# Editing a minibinder against a bacterial XRE family transcriptional regulator

The target, an XRE family transcriptional regulator: MLELNIFGERLRKLRKERGLVMTDIAGLLDISTTQVNDLEKGKTGTSLQRLVILAEFYRVSTDYLLGITDDPAWRGEPTGQHPKASF

The starting minibinder: MKELEKLEKQLDEIFEDFLKRMKNADLRFIKIHRRKLKIFRNRVKKADISEEEKEYLLDLIKFFERMLDFIEELVKARSQ

Structure prediction before any mutation:
Amino acid sequence: MLELNIFGERLRKLRKERGLVMTDIAGLLDISTTQVNDLEKGKTGTSLQRLVILAEFYRVSTDYLLGITDDPAWRGEPTGQHPKASF
Amino acid sequence: MKELEKLEKQLDEIFEDFLKRMKNADLRFIKIHRRKLKIFRNRVKKADISEEEKEYLLDLIKFFERMLDFIEELVKARSQ
């Protein structure tokens, strides 16, 4: 099972470290600030797409966000071709 | 038109199952999810969707496979 507490805590830590407010993340994910709060409190999970968007935005690995590793090193491709629906 | 939404929902279902059970992952868990992704990748390649939509889904699959690779390394290290 995904440890939602670790996922949420890492999201909140990253947001605060960068001086961002919940509205910034709500805009990034196209969700409400209530939904951002729920994510950071560990009340809800995430889709794969949102996980990748967050990992790219914060420049950390998806493994780090999911609590699989403590190493935040970004392992995505640095091409600018991220999984976006542009349809 | 709705084919992309069906494929996204299918991928999300595979991912949610992975998230529910990843804490107790073993090599069998890894193999099962790799097989699900392989089957899903073939469906994406054959789907009646645009090339851009295929690239989008294939990229998501790639990220998923990287997570499986990492967990597999951890599982193998623990079982020596």

Every structure and every effect on binding described here comes from computation, not from an experiment.

## Trial 1: Phe64Met and Met67Tyr

Both edits fall in the binder's third helix, where Phe64 rests on the target's Leu48 and Met67 on its Leu51 and Thr62. Together they are predicted to strongly disfavor binding, so the starting design remains the baseline.

No reliable pose emerges. Tyrosine may be too bulky for the space methionine fills, though the loss of the Phe64 ring could also matter.

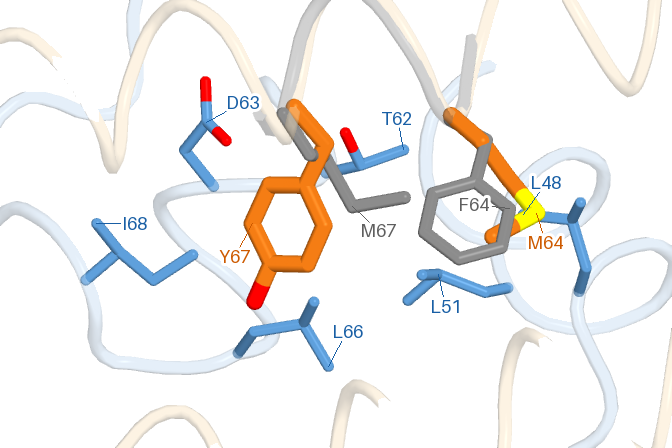
Met67Tyr and Phe64Met are overlaid on the earlier pose, with old side chains in gray, new ones in orange, and target residues including Leu48, Leu51 and Thr62 in blue. These views use one predicted model apiece and draw its polar contacts as dashes; a bond that most other predictions lack is treated as absent in the text.

## Trial 2: Lys23Gly, Lys62Glu and Met67Ile

The binder's Lys23, in a loop, touches the target's Met1. Lys62 forms a salt bridge with target Glu77, and Met67 sits against target Leu51 and Thr62. This form of the binder is expected to grip much less tightly, and the baseline stays.

Again the complex cannot be modelled with confidence. Reversing the charge opposite Glu77 could contribute, as could putting a branched side chain in place of flexible methionine.

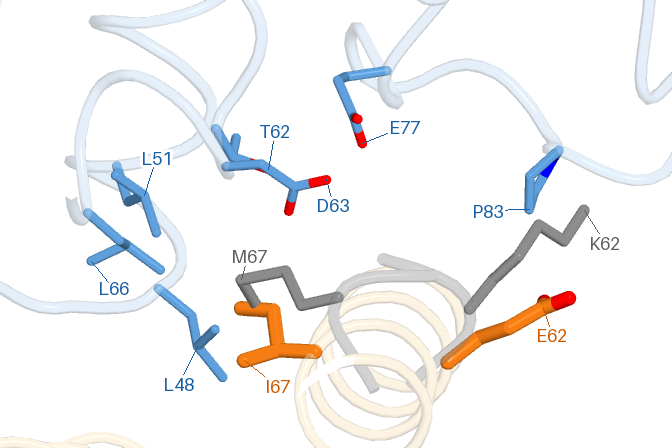
Met67Ile and Lys62Glu are shown with target residues including Leu51, Thr62 and Glu77.

## Trial 3: Met22Tyr and Asp59Asn

Met22, in the binder's loop after the first helix, lies against the target's Met1, Leu2 and Ile68. Asp59, in the third helix, has no steady partner. The predicted effect is stronger binding, and both edits enter the baseline.

Tyr22 packs against target Leu66 and Ile68 and hydrogen-bonds to the Leu66 backbone, while Asn59 meets target Thr79. The pose shifts, bringing binder Glu53 and Tyr56 to the target's tail and taking Lys23 off Met1. Tyrosine plausibly suits a site that offers both greasy side chains and an accessible backbone, but the edits share the credit.

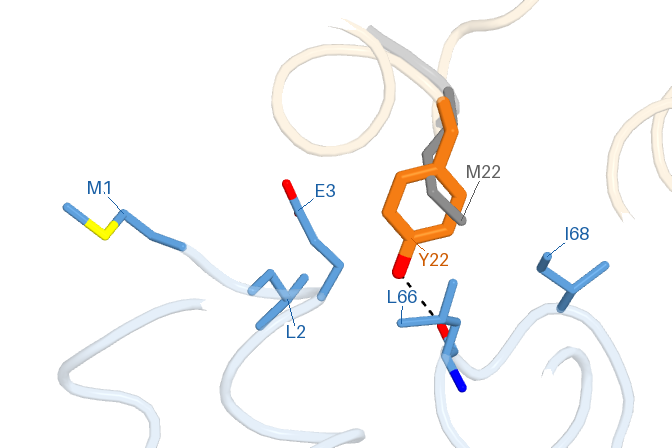
Met22Tyr is shown with target Met1, Leu2, Glu3, Leu66 and Ile68.

## Trial 4: Glu55Asp, Tyr56Met and Phe70Pro

In the binder's third helix, Glu55 has no stable contact. Tyr56 touches the target's Gln49, His82 and Pro83, hydrogen-bonding to His82, and Phe70 covers its Asp63, Ile68, Thr69 and Arg75. These edits disfavor binding in the model and are dropped.

Met56 loses its hold and Pro70 keeps only Asp63. New polar contacts with the target's N-terminus apparently fail to compensate. Proline may also distort the helix, since it lacks a backbone NH.

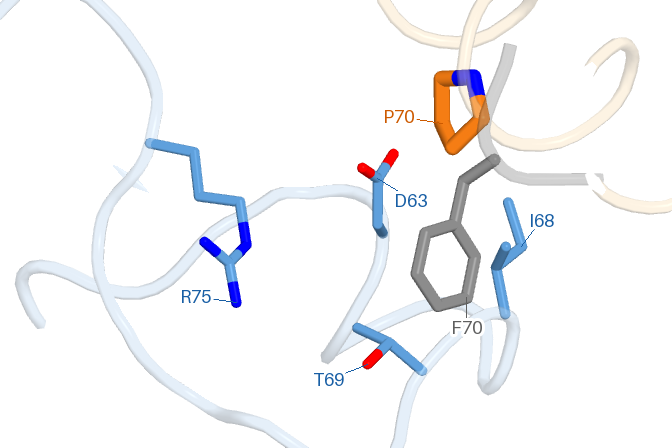
Phe70Pro is shown with target Asp63, Ile68, Thr69 and Arg75.

## Trial 5: Leu4Tyr, Phe15Lys and Glu53Arg

The binder's Leu4 grazes target Lys84, and Glu53 touches target Pro83. Phe15, in the first helix, nestles against the target's Thr46, Ser47, Leu48 and Leu51. The variant's predicted grip is far looser, so it is set aside.

There is no dependable pose to inspect. Phe15Lys is the likeliest culprit, because it puts a charge where an aromatic ring meets leucines.

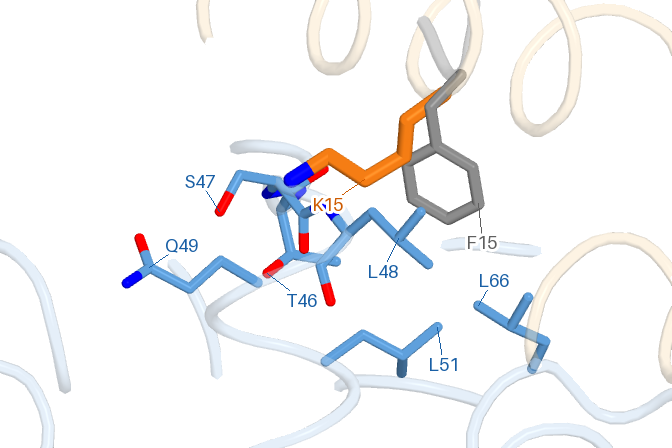
Phe15Lys is overlaid on the earlier pose, near target Thr46, Ser47, Leu48 and Leu51.

## Trial 6: Glu8Gln, Leu60Met and Lys62Glu

Binder Glu8 only brushes target His82, and Lys62 now has no lasting partner. Leu60, in the third helix, fits against the target's Leu48, Gln49 and Val52. Binding is expected to get weaker, leaving the baseline unchanged.

Met60 retains only Val52, while Gln8 skims target Gln49 and Glu62 reaches target Pro78. Binder Glu53 and Tyr56 also lose contacts with the target's tail. Leucine's forked shape may fill this site better than methionine's straight chain.

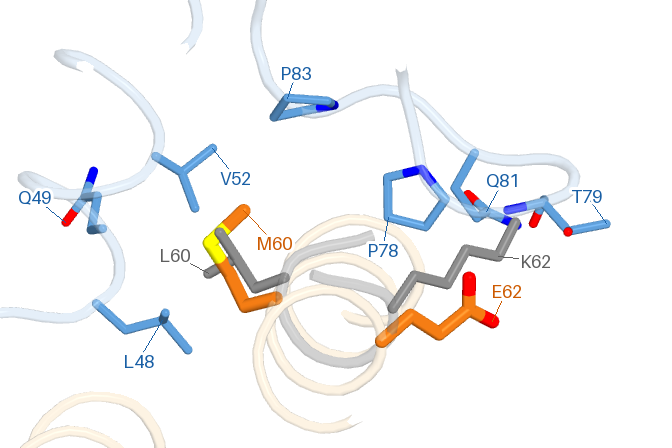
Leu60Met and Lys62Glu are shown with target residues including Leu48, Gln49, Val52 and Pro78.

## Trial 7: Phe63Val and Arg66Asn

In the binder's third helix, Phe63 contacts the target's Val52, Thr62, Trp74 and Gly76, and Arg66 hydrogen-bonds to the backbone of target Arg75. The two edits are predicted to favor binding, and both join the baseline.

Val63 keeps just Val52, and Asn66 lightly touches target Arg75 and Glu77. The contacts shrink, so they do not explain the gain. Smaller side chains might let the helix settle more comfortably.

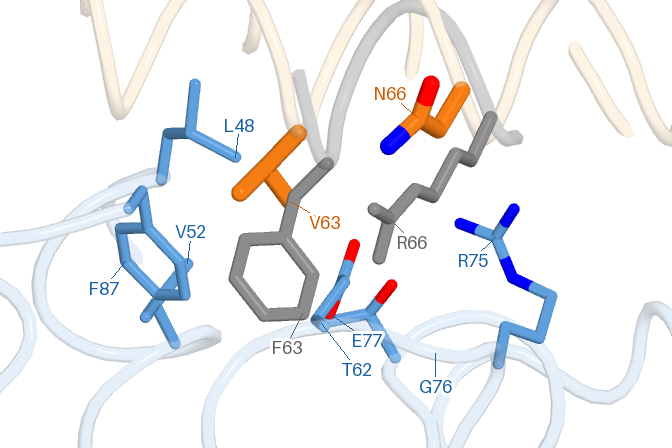
Phe63Val and Arg66Asn are shown with target residues including Val52, Thr62, Arg75 and Glu77.

## Trial 8: Glu55Tyr and Leu60Gln

The binder's Glu55 makes no steady contact, whereas Leu60 sits on the target's Leu48, Gln49 and Val52. This version is modelled to hold the target less tightly and is not kept.

Tyr55 finds no partner either, and Gln60 stays on Leu48 and Gln49 but loses Val52. A polar amide is probably a poor match for this largely hydrophobic patch.

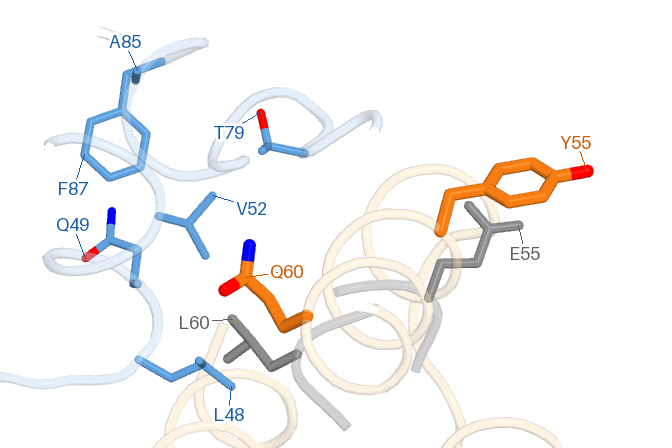
Leu60Gln and Glu55Tyr are shown with target residues including Leu48, Gln49 and Val52.

## Trial 9: Asp12Gly, Tyr22Phe and Asn59Val

Asp12, in the binder's first helix, grazes target Ser47 and Leu48. Tyr22 packs against target Leu66 and Ile68 and bonds to the Leu66 backbone, while Asn59 no longer has a steady contact. The predicted result is much weaker binding, so the baseline holds.

Phe22 preserves the packing but has no hydroxyl for the hydrogen bond. Gly12 loses touch, Val59 skims target Thr79, and binder Phe15 slips off target Leu51. Both the missing bond and a helix loosened by glycine could be responsible.

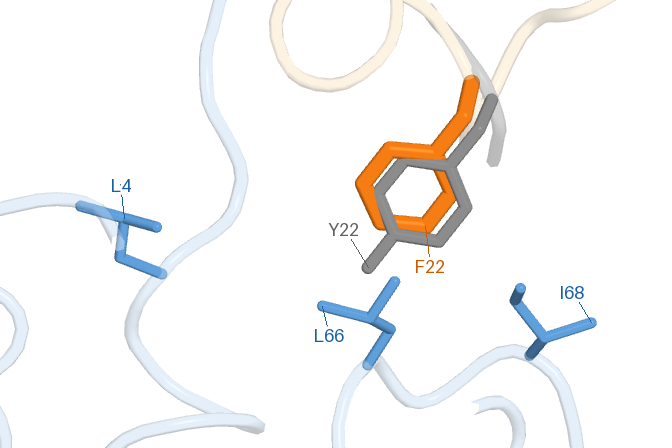
Tyr22Phe is shown with target Leu4, Leu66 and Ile68.

## Trial 10: Tyr22Trp and Leu60Met

Binder Tyr22 lies on target Leu66 and Ile68, hydrogen-bonded to the former's backbone, and Leu60 meets target Leu48, Gln49 and Val52. The pair is computed to disfavor binding and is discarded.

Trp22 rests on target Gly67 and Ile68 without the hydrogen bond, and Met60 gives up Gln49. As with phenylalanine, a ring alone may not be enough at position 22, although Leu60Met was also part of an earlier setback.

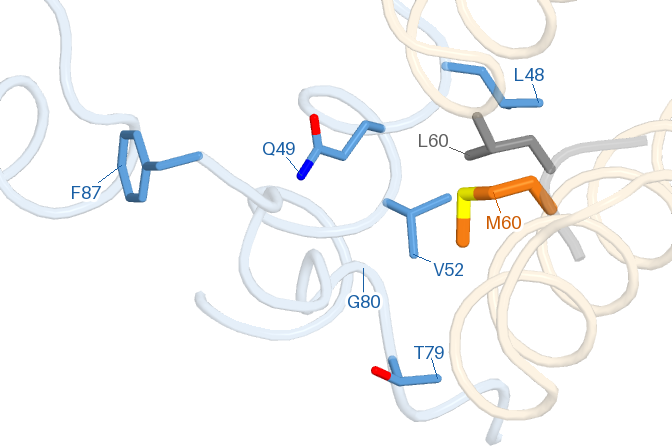
Leu60Met is shown with target residues including Leu48, Gln49 and Val52.

## Trial 11: Leu19Ser and Phe70Met

Leu19, in the binder's first helix, leans on the target's Leu66, while Phe70 lies across its Asp63, Ile68 and Thr69. The edited binder is predicted to grip far less tightly, and neither edit is retained.

Ser19 has no stable contact, whereas Met70 still reaches Asp63 and Ile68. Suspicion falls mainly on serine, which seems too small and polar to cover Leu66.

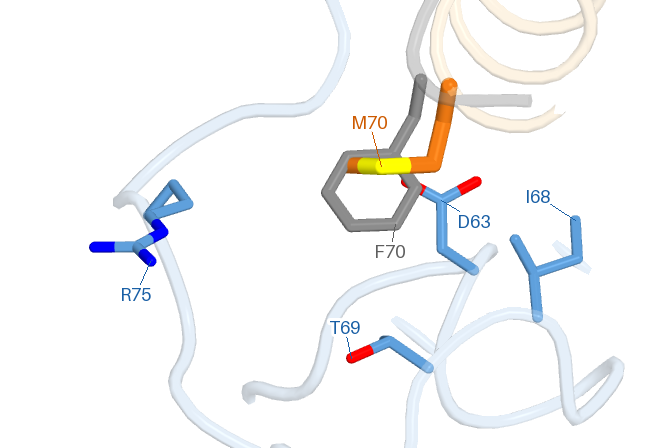
Phe70Met is shown with target Asp63, Ile68, Thr69 and Arg75.

## Trial 12: Phe18Ile and Phe64Asp

Phe18, in the binder's first helix, just reaches target Leu66, and Phe64 presses on target Leu48. Binding is expected to become much weaker, and the baseline stands.

The model yields no trustworthy pose. Burying aspartate's charge against a leucine is probably costly, and losing these rings may also disturb the binder's own core.

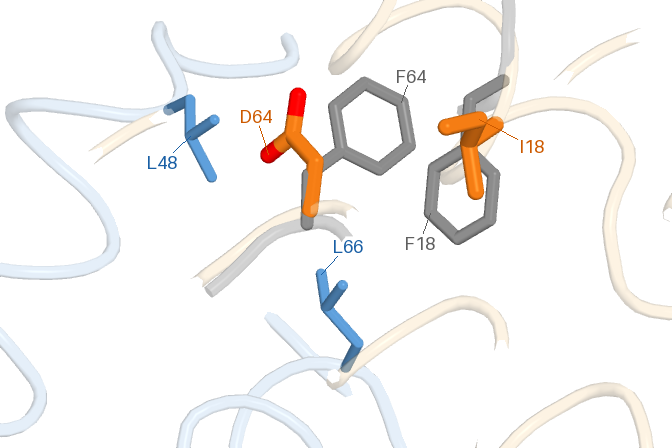
Phe64Asp and Phe18Ile are overlaid on the earlier pose, with target Leu48 and Leu66.

## Trial 13: Phe15Ile and Leu19Tyr

On neighboring turns of the binder's first helix, Phe15 contacts the target's Ser47, Leu48 and Leu51, and Leu19 its Leu66. The edits strongly disfavor binding in the prediction and are left behind.

The binder cannot be placed with confidence. Both replacements can pack against greasy surfaces, so shape may be the issue: isoleucine could leave a gap while tyrosine crowds Leu66.

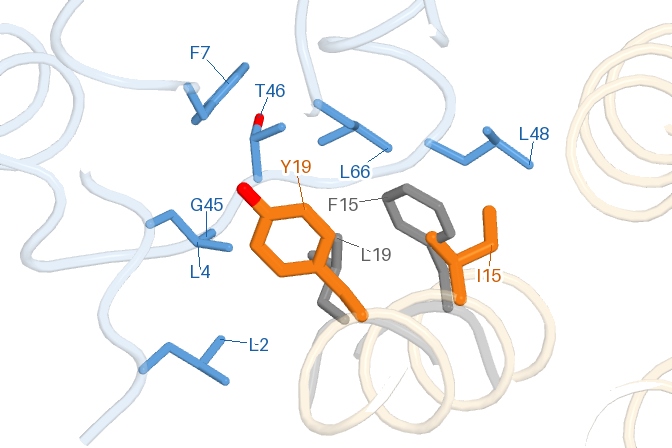
Leu19Tyr and Phe15Ile are overlaid on the earlier pose, near target residues including Thr46, Leu48 and Leu66.

## Trial 14: Lys23Gln, Glu73Ala and Leu74Lys

The binder's Lys23 brushes target Glu3. Late in the third helix, Glu73 has no steady partner and Leu74 makes only glancing contact with target Ile68. This form is predicted to grip more tightly and becomes the baseline.

Gln23 hydrogen-bonds to the Glu3 backbone. Lys74 both packs against Ile68 and bonds to its backbone, while Ala73 remains out of contact. Long side chains with polar tips seem to suit these target loops, though no edit is tested alone.

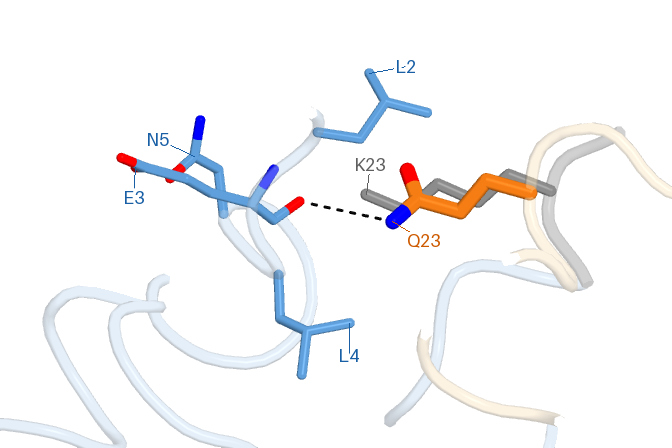
Lys23Gln is shown with target Leu2, Glu3, Leu4 and Asn5.

## Trial 15: Arg21Asp and Met67Ile

Arg21, in the binder's first helix, has no lasting contact, and Met67 rests on the target's Leu51. The expected effect is weaker binding, so the baseline is kept.

Asp21 also stays out of contact. Ile67 trades Leu51 for target Thr62 and Leu66, and binder Leu19 loses Leu66. Methionine's slender, flexible chain may reach Leu51 without upsetting its neighbors, which would also fit the earlier tyrosine and isoleucine variants.

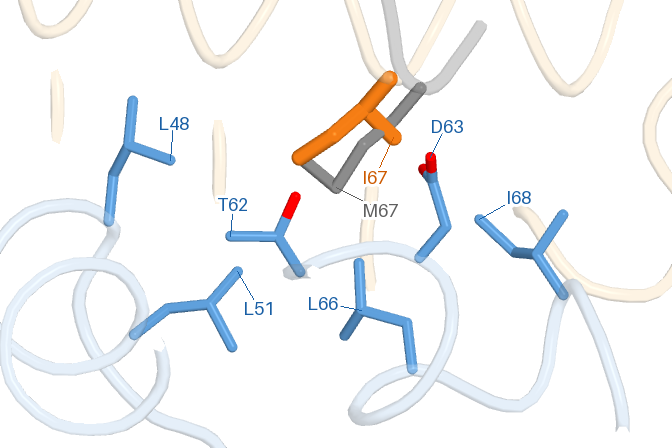
Met67Ile is shown with target residues including Leu51, Thr62 and Leu66.

## Trial 16: Phe40Leu and Phe70Ala

Phe40, in the binder's second helix, has no steady contact with the target, while Phe70 spans target Asp63, Ile68 and Thr69. The predicted influence on binding is about neutral, and the baseline does not change.

Leu40 makes no steady contact either, and Ala70 only skims Asp63 and Ile68. The Phe70 ring therefore seems to contribute less than its contacts suggest. That points toward Leu19Ser in trial 11, and toward proline's backbone effect or the accompanying edits in trial 4.

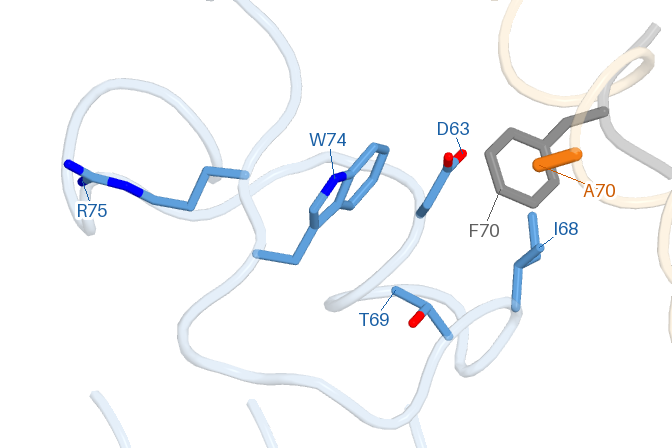
Phe70Ala is shown with target Asp63, Ile68, Thr69, Trp74 and Arg75.

## The resulting design

The best design comes from trial 14 and carries Met22Tyr, Lys23Gln, Asp59Asn, Phe63Val, Arg66Asn, Glu73Ala and Leu74Lys. It is predicted to bind far better than the starting design, with a confidently modelled interface.

Its sequence: MKELEKLEKQLDEIFEDFLKRYQNADLRFIKIHRRKLKIFRNRVKKADISEEEKEYLLNLIKVFENMLDFIEAKVKARSQ

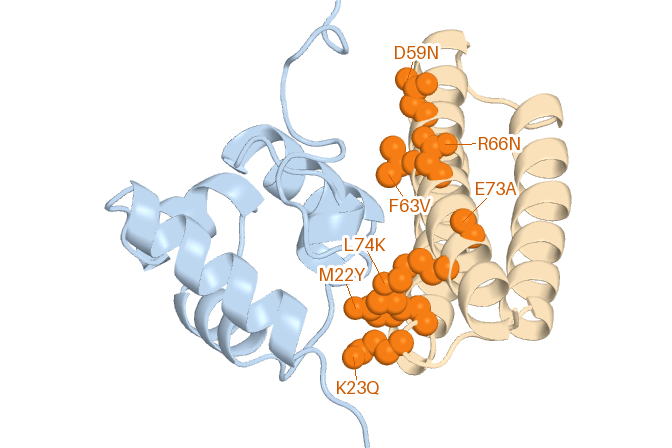
The final complex shows the target in pale blue and the binder in pale orange, with side chains that differ from the start as orange spheres.

## What this target wants

The predictions favor well-fitted hydrophobic side chains over the target's Leu48, Leu51, Val52 and Leu66. Binder Leu11, Phe15, Leu60 and Phe64 gather around Leu48, while Phe15 and Met67 meet Leu51. Leu60 and the compact Val63 cover Val52, and Leu19 covers Leu66. Nearby, binder Tyr56 rests on target Gln49 and Ile71 on target Ile68.

At the rim, they favor side chains that hydrogen-bond to the target's backbone: Tyr22 to Leu66, Gln23 to Glu3 and Lys74 to Ile68. Binder position 70 appears to tolerate alanine.

The modelled results argue against charged or polar residues at binder positions 15, 19, 60 and 64, against reshaping Phe15, Leu19, Leu60 or Met67, and against giving up the Tyr22 hydroxyl. Proline or glycine within the contacting helices also looks risky. Because the edits always came in groups, each of these preferences is an inference.